# A nanobody against a Pseudomonas addiction module antidote protein

The starting design is a 116-residue nanobody (VHH) that sits against the N-terminal loop and adjoining helices of an addiction module antidote protein from Pseudomonas. All structures and binding outcomes described here are computed predictions, not measurements.

Target sequence: MAEQFTRFDAAEFLKTPEEMAAYLDACFEEDAGDGVLIRAALNDIARAQGMTQVARDAGLGRESLYKALSSTGNPEFATIMKVMKALGLRLHATAI

Starting design: QLQLVESGGGLVQAGGSLRLSCTASGSSYLMGWFRQGPGKEREFVAYIFGKSGLTYYADSVKGRFTISRDNAKNTLYLQMNSLKSEDTAVYYCAAKDLERGGIEVWGKGTRVTVSS

Computed backbone of the complex, before any changes:
Amino acid sequence: MAEQFTRFDAAEFLKTPEEMAAYLDACFEEDAGDGVLIRAALNDIARAQGMTQVARDAGLGRESLYKALSSTGNPEFATIMKVMKALGLRLHATAI
Amino acid sequence: QLQLVESGGGLVQAGGSLRLSCTASGSSYLMGWFRQGPGKEREFVAYIFGKSGLTYYADSVKGRFTISRDNAKNTLYLQMNSLKSEDTAVYYCAAKDLERGGIEVWGKGTRVTVSS
């Protein structure tokens, strides 16, 4: 019998908008300042909500969304804002 | 690379308590505990996000287990109270290492045996 392991994938654990927002906030705290962790977090959240639906809501092709949020993606800021809105999230700033 | 070392497992009687520790060689924004009982698939127990500490628990452990983290020591804890025989398992610490492309990192596990 092959042994099976549950993957530790954040997308499987993010259920509510509040959890998704808290997750993204935590990733902002940990990010090195280059946005790599933020893009990965947006990928996780988009997969939790459904990539096809998120792409539709963001006005993007499904392949375009996949590429933008991939480890090799370098999305424009306007694309990030469209994705944030599609995820039901609002970007907000606080002073450090 | 991120490394995880569990400790604190052992033999405990039903109704008892045990605290597991997982020391990480660095920080991770997403850490959690999983377990694998005899003849069963590995299952989720609890996770914690970031320094602010959003937590989630599997239904089977809610109210009995508490996950927590000491950020200064890079140590994850699982406080297990009111233990039952079905909690017998090897408990694994897991984390995401996004410095390495988001790979999953797992410890070797620590065995918990709950006797009646």
């Amino acid at each position: 019998m092959a042994e099976q392991f549950t993957r530790f994938d954040a997308a499987e654990f993010l259920k509510t908008p509040e959890e998704m927002a808290a997750y993204l906030d935590a990733c902002f705290e940990e990010d090195a300042g280059d946005g790599v962790l933020i893009r990965a977090a947006l990928n996780d959240i988009a997969r939790a909500q459904g990539m096809t639906q998120v792409a539709r809501d963001a006005g993007l092709g499904r392949e375009s969304l996949y590429k933008a949020l991939s480890s090799t993606g370098n999305p424009e800021f306007a694309t990030i804002m469209k994705v944030m809105k599609a995820l039901g999230l609002r970007l907000h700033a606080t002073a450090i | 690379q991120l490394q995880l070392v569990e400790s604190g497992g052992g033999l405990v009687q039903a109704g008892g308590s045990l605290r597991l520790s997982c020391t990480a060689s660095g920080s991770s924004y997403l850490m959690g505990w999983f377990r694998q009982g005899p003849g069963k698939e590995r299952e989720f127990v609890a996770y914690i996000f970031g320094k602010s500490g959003l937590t989630y628990y599997a239904d089977s452990v809610k109210g009995r287990f508490t996950i927590s983290r000491d950020n200064a020591k890079n140590t994850l804890y699982l406080q297990m109270n009111s233990l039952k025989s079905e909690d017998t398992a090897v408990y694994y610490c897991a984390a995401k290492d996004l410095e390495r492309g988001g790979i999953e990192v797992w410890g070797k596990g620590t065995r918990v045996t709950v006797s009646s």

Numbering is sequential along each chain and follows no antibody scheme. Binder residues Leu30, Phe34, Tyr47, Ala94, Glu104 and Trp106 gather around the target's Phe8, whose backbone forms hydrogen bonds with binder Lys96 and Glu104. On the helices, binder Tyr29 lies against target Tyr23, Cys27, Glu30 and Leu37, while binder Phe44 and Tyr47 meet target Phe13. Each mutant is made from the working design, the best binder so far, and compared with it.

## 1. Tyr47→Gln

With the starting design as the baseline, Tyr47→Gln leaves predicted affinity about level. Tyrosine rests on target Phe8 and Phe13 and hydrogen-bonds to the Phe13 backbone. Glutamine keeps Phe8 but trades Phe13 for target Ala10, while binder Tyr56 reaches target Leu14. The gains may offset the losses, and Tyr47 stays.

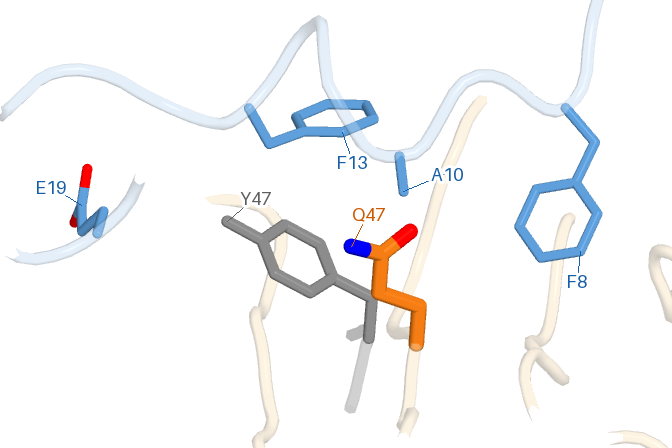
Tyr47→Gln beside target Phe8, Ala10 and Phe13, with the old side chain in gray, the new one in orange and target residues in blue. Dashes in these pictures mark polar contacts in a single prediction; the text follows the consensus of the predictions, so the two can differ.

## 2. Ser52→Arg

The predicted effect of Ser52→Arg is that binding gets neither stronger nor weaker. Serine grazes target Glu29, whereas arginine forms a salt bridge with target Asp25. Such a pair may only repay the cost of shedding water and ordering a long side chain. The mutation is not kept.

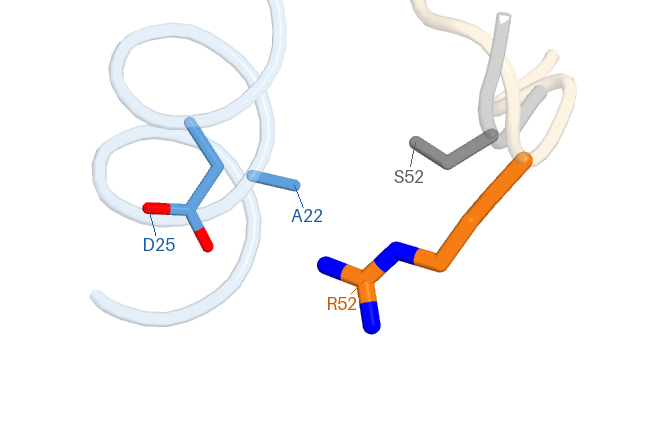
Ser52→Arg with target Ala22 and Asp25.

## 3. Ser52→Thr

The Ser52→Thr mutant is predicted to bind much like the working design. Threonine adds a methyl group but, like serine, only brushes target Glu29. The position appears tolerant in this pose, and serine remains.

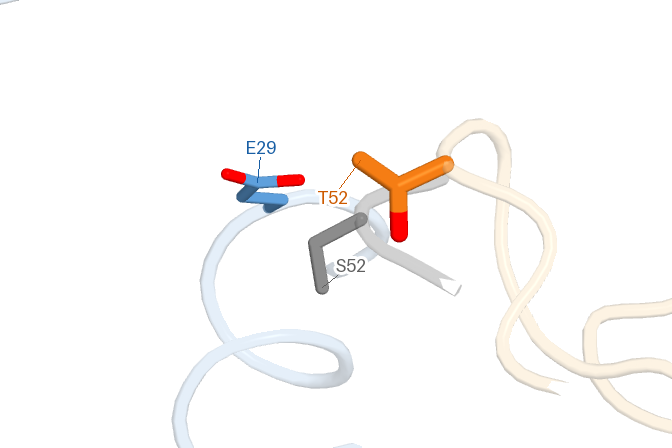
Ser52→Thr near target Glu29.

## 4. Tyr56→Lys

Relative to the working design, Tyr56→Lys keeps computed affinity at baseline. Tyrosine scarcely reaches target Glu19, and lysine finds no lasting partner despite its complementary charge. Neither seems to contribute much in this arrangement, so the starting design stands.

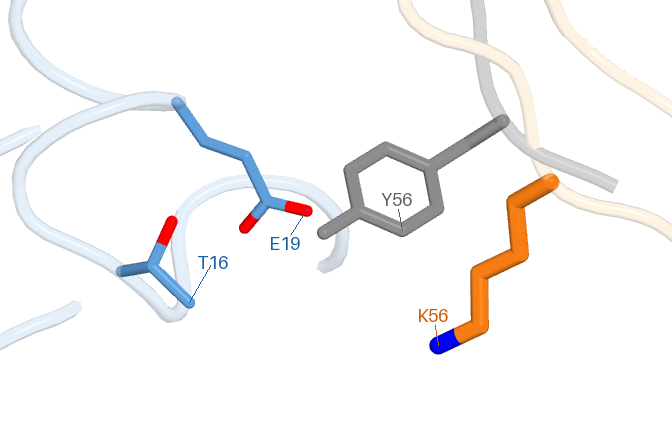
Tyr56→Lys with target Thr16 and Glu19.

## 5. Phe49→Met

The predicted effect of Phe49→Met is much stronger binding. Phenylalanine contacts target Leu14 and Tyr23; with methionine the pose shifts, and the side chain lies along the target helix at Tyr23, Ala26 and Cys27. The backbones of binder Gly50 and Lys51 now hydrogen-bond to target Glu30, and binder Ser52 meets target Ala26.

In exchange, binder Tyr29 gives up its packing against target Tyr23 and Cys27, and binder Trp106 leaves target Phe8. The gain plausibly comes from the new seating as a whole, more than from methionine's own contacts. This mutant becomes the working design.

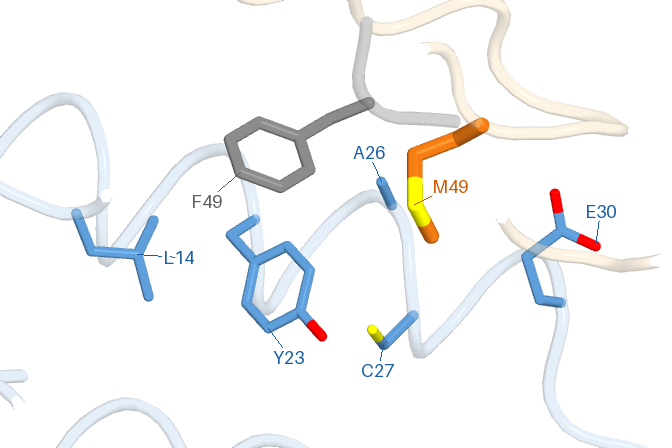
Phe49→Met among target Leu14, Tyr23, Ala26, Cys27 and Glu30.

## 6. Gly50→Arg

The Gly50→Arg mutant is modelled as a stronger binder than the working design. Glycine holds target Glu30 through its backbone alone. Arginine preserves that hydrogen bond and adds a salt bridge to the same residue. Unlike the bridge from position 52, this one engages a carboxylate that is already held in place, which may explain the benefit. Arg50 is carried forward.

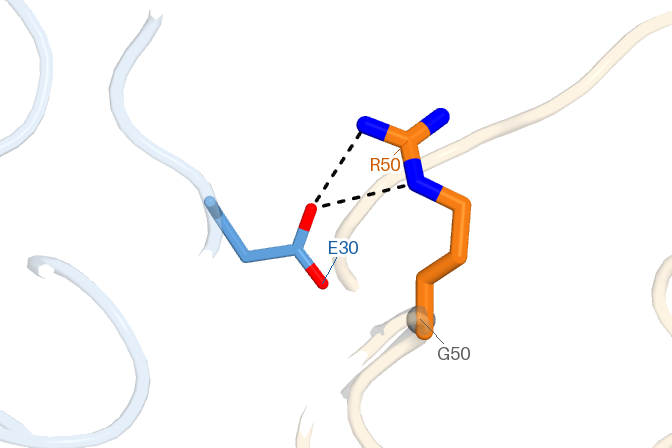
Gly50→Arg beside target Glu30.

## 7. Glu104→Asp

Against the working design, Glu104→Asp leaves expected affinity essentially unchanged. Both acids lie against target Arg7 and Phe8 and hydrogen-bond to the Phe8 backbone, so the shorter one apparently does the same job. Binder Arg42 gains packing against target Thr6, to no evident advantage. Glu104 is retained.

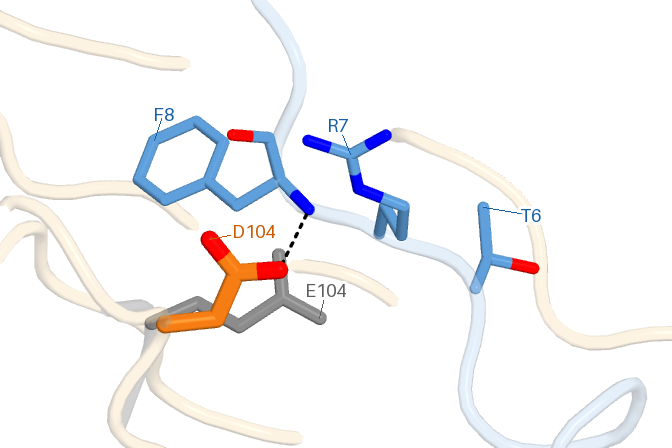
Glu104→Asp with target Thr6, Arg7 and Phe8.

## 8. Met31→Ile

Met31→Ile is predicted to weaken binding. Either residue makes only glancing contact with target Phe8, so the contacts do not explain the loss. A β-branched side chain might disturb the nanobody's own packing. Methionine stays.

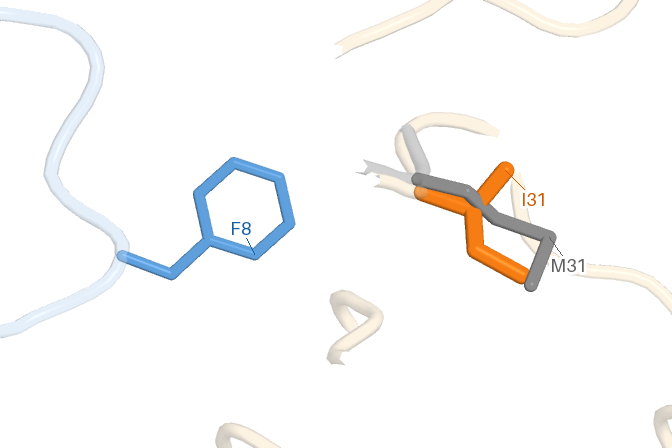
Met31→Ile near target Phe8.

## 9. Lys96→Phe

The Lys96→Phe mutant is computed to be a weaker binder than the working design. Lysine both touches target Phe8 and hydrogen-bonds to its backbone; the phenyl ring can only touch it. The pose shifts, binder Leu30 and Ala94 leave Phe8, and binder Arg42 loses its backbone hydrogen bond to target Thr6. New contacts from binder Phe44 to target Phe8 and binder Glu99 to target Val36 seem too little to compensate. Lys96 is kept.

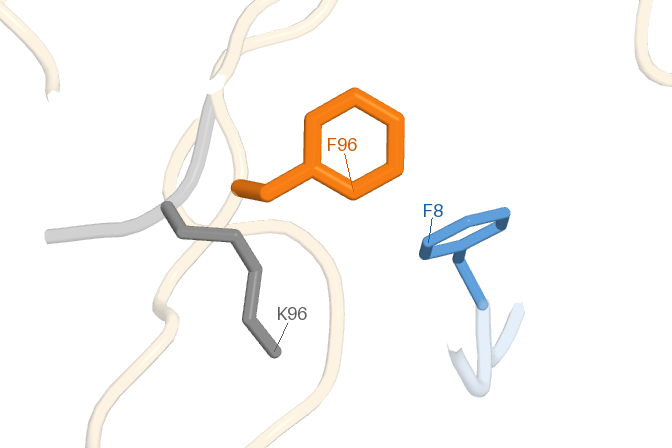
Lys96→Phe beside target Phe8.

## 10. Glu104→Trp

With the working design as the baseline, Glu104→Trp lowers predicted affinity. Tryptophan settles on target Ala10, abandoning glutamate's contacts with target Arg7 and Phe8, including the backbone hydrogen bond. Binder Leu30 and Tyr47 also lose Phe8, and the bond from binder Arg42 to target Thr6 disappears.

Elsewhere, binder Leu98 reaches target Val36, and binder Lys96 pairs with target Asp44 but approaches the like charge of target Arg47. The bulky indole probably disrupts the fit around Phe8, and it is not adopted.

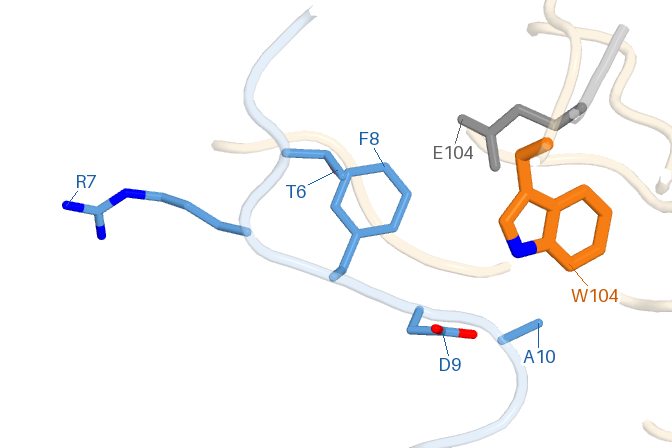
Glu104→Trp along the target segment from Thr6 to Ala10.

## 11. Met49→Phe

The expected effect of Met49→Phe, which restores the original residue, is stronger binding. The ring keeps methionine's contacts with target Tyr23, Ala26 and Cys27 and extends to Glu30, while binder Arg42 gains packing against target Thr6.

Phenylalanine does not return to its earlier place by target Leu14. With the pose changed and binder Arg50 present, its broad face may cover the helix better, so the preference between these two residues appears to depend on context. Phe49 joins Arg50 in the working design.

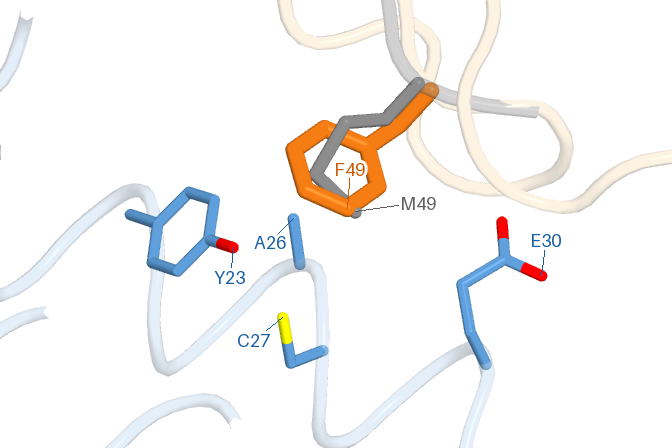
Met49→Phe with target Tyr23, Ala26, Cys27 and Glu30.

## 12. Arg100→Lys

The Arg100→Lys mutant is about equal to the working design in predicted binding. Arginine forms a salt bridge with target Asp34 and leans on target Val36, whereas lysine makes no persistent contact. Binder Phe34 also loses target Thr6. These interactions seem to carry little net weight, and Arg100 remains.

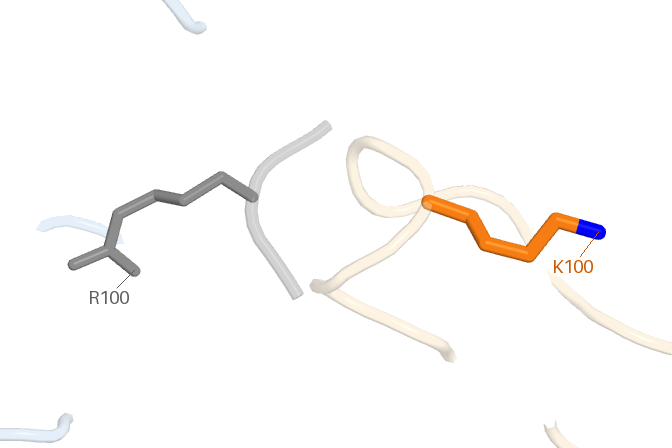
Arg100→Lys, with the old binder laid onto the new pose and no target residue near enough to draw.

## 13. Met31→Phe

Compared with the working design, Met31→Phe lowers modelled affinity. Both side chains merely skim target Phe8, again leaving the loss unexplained by contacts. Since a branched and an aromatic replacement both fare worse, the slender, flexible methionine may fit best within the nanobody. It is retained.

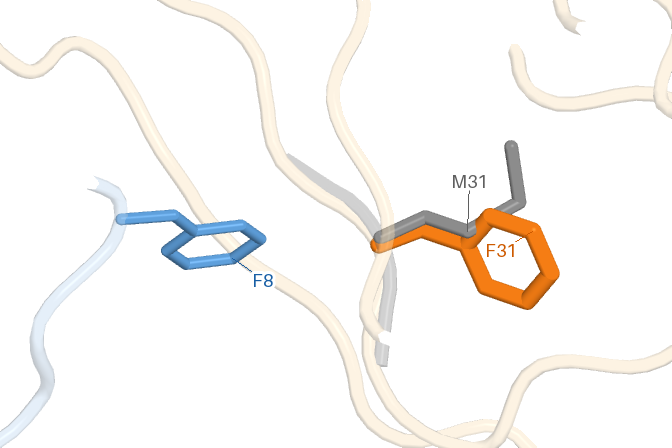
Met31→Phe near target Phe8.

## 14. Leu30→Val

The predicted effect of Leu30→Val is that binding gets weaker. Both residues rest against target Phe8, so no partner is lost. Valine is shorter and branches closer to the backbone, and may fit the ring less snugly. Leucine stays.

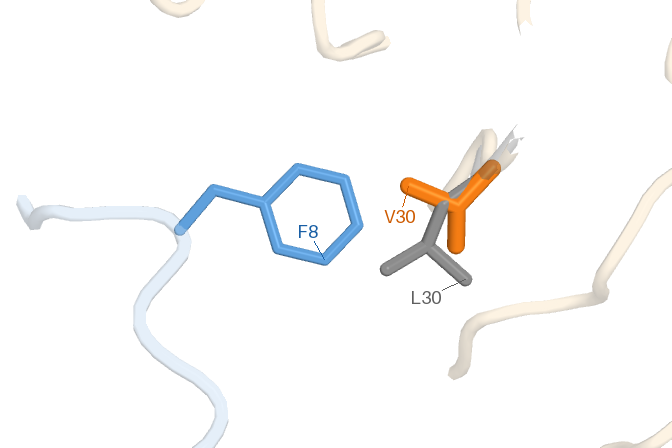
Leu30→Val beside target Phe8.

## 15. Tyr56→Leu

The Tyr56→Leu mutant is predicted to bind more strongly than the working design. In the present pose, tyrosine contacts target Phe13 and Glu19 and hydrogen-bonds to the Phe13 backbone. Leucine keeps both partners without the bond. Binder Trp106 regains target Phe8, while binder Arg42 loses its packing against target Thr6. A smaller aliphatic side chain may let the interface settle more closely. Leu56 is carried forward.

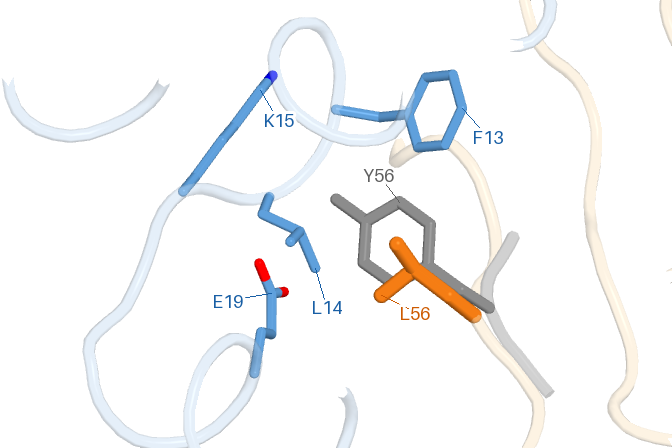
Tyr56→Leu with target Phe13, Leu14, Lys15 and Glu19.

## 16. Leu56→Lys

Against this new baseline, Leu56→Lys holds computed affinity about level. Lysine still touches target Phe13, adds a hydrogen bond to its backbone, and replaces leucine's packing against target Glu19 with a salt bridge. Binder Ser52 gains target Ala26, but binder Phe49 loses target Glu30. The polar gains may be cancelled by desolvation and lost packing, and leucine remains.

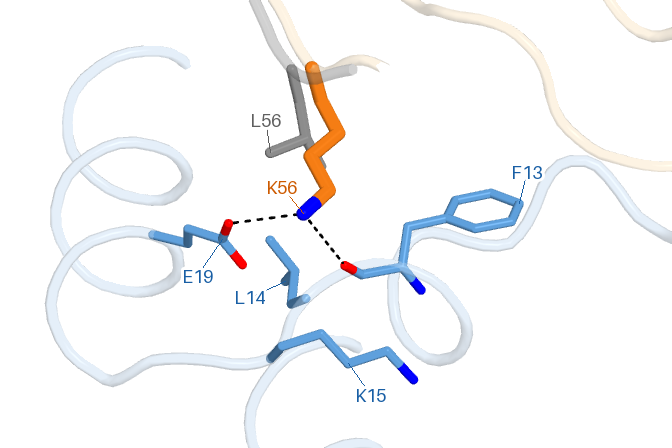
Leu56→Lys with target Phe13, Leu14, Lys15 and Glu19.

## 17. Ala95→Leu

Ala95→Leu is expected to make binding neither stronger nor weaker. Both residues stay at the fringe of target Phe8, which suggests that the added bulk is not directed at the target. Alanine is kept.

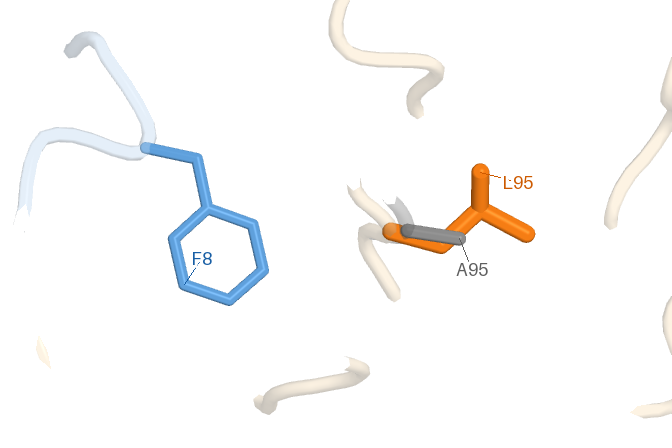
Ala95→Leu near target Phe8.

## 18. Gly32→Ala

The Gly32→Ala mutant is modelled as binding about as well as the working design. The new methyl group turns a marginal contact with target Phe8 into direct packing, and binder Arg42 settles against target Thr6. Phe8 may already be enclosed well enough that this adds little. Glycine stays.

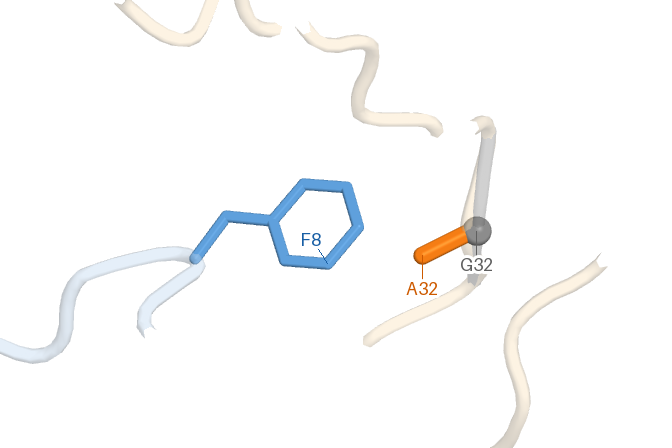
Gly32→Ala beside target Phe8.

## The resulting design

The best design overall is mutant 15, which has a confidently modelled interface and is predicted to bind far more strongly than the start. It differs by Gly50→Arg and Tyr56→Leu, position 49 having passed through methionine and back.

Final design: QLQLVESGGGLVQAGGSLRLSCTASGSSYLMGWFRQGPGKEREFVAYIFRKSGLTLYADSVKGRFTISRDNAKNTLYLQMNSLKSEDTAVYYCAAKDLERGGIEVWGKGTRVTVSS

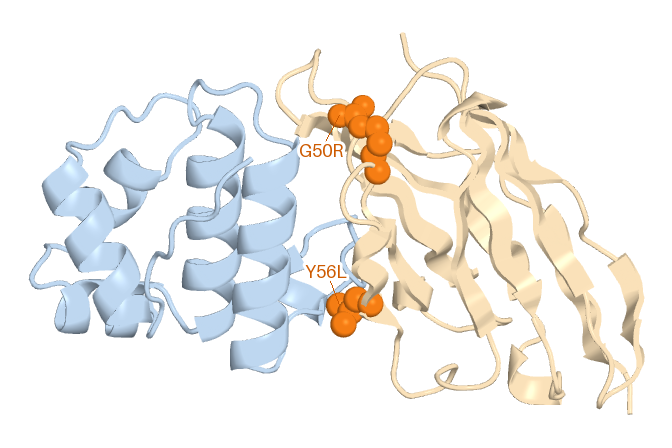
The whole final complex, with the target in pale blue, the binder in pale orange and the side chains that differ from the start as orange spheres.

## What this target wants from a binder

At the target's N-terminal loop, the predictions favor enclosing Phe8 while hydrogen-bonding to its backbone. Binder Leu30, Phe34, Tyr47, Ala94 and Trp106 provide the nonpolar surroundings, and Lys96 and Glu104 provide the bonds. Aspartate also serves at 104. The substitutions to avoid are phenylalanine at 96, tryptophan at 104, valine at 30, and isoleucine or phenylalanine in place of Met31.

Along the target helix from Tyr23 to Glu30, they favor a hydrophobic residue at binder position 49, with phenylalanine preferred once the pose has shifted and Arg50 is present. Target Glu30 is best held by the backbones of binder residues 50 and 51 together with the charge of Arg50. Beside target Phe13 and Glu19, leucine at binder position 56 is favored over tyrosine in this pose, and lysine does about as well as leucine.

Salt bridges from binder positions 52 and 100, and extra bulk at 32 or 95, make little predicted difference where tried. An added contact is therefore no guarantee of a gain, and a side chain is worth reassessing whenever the pose changes.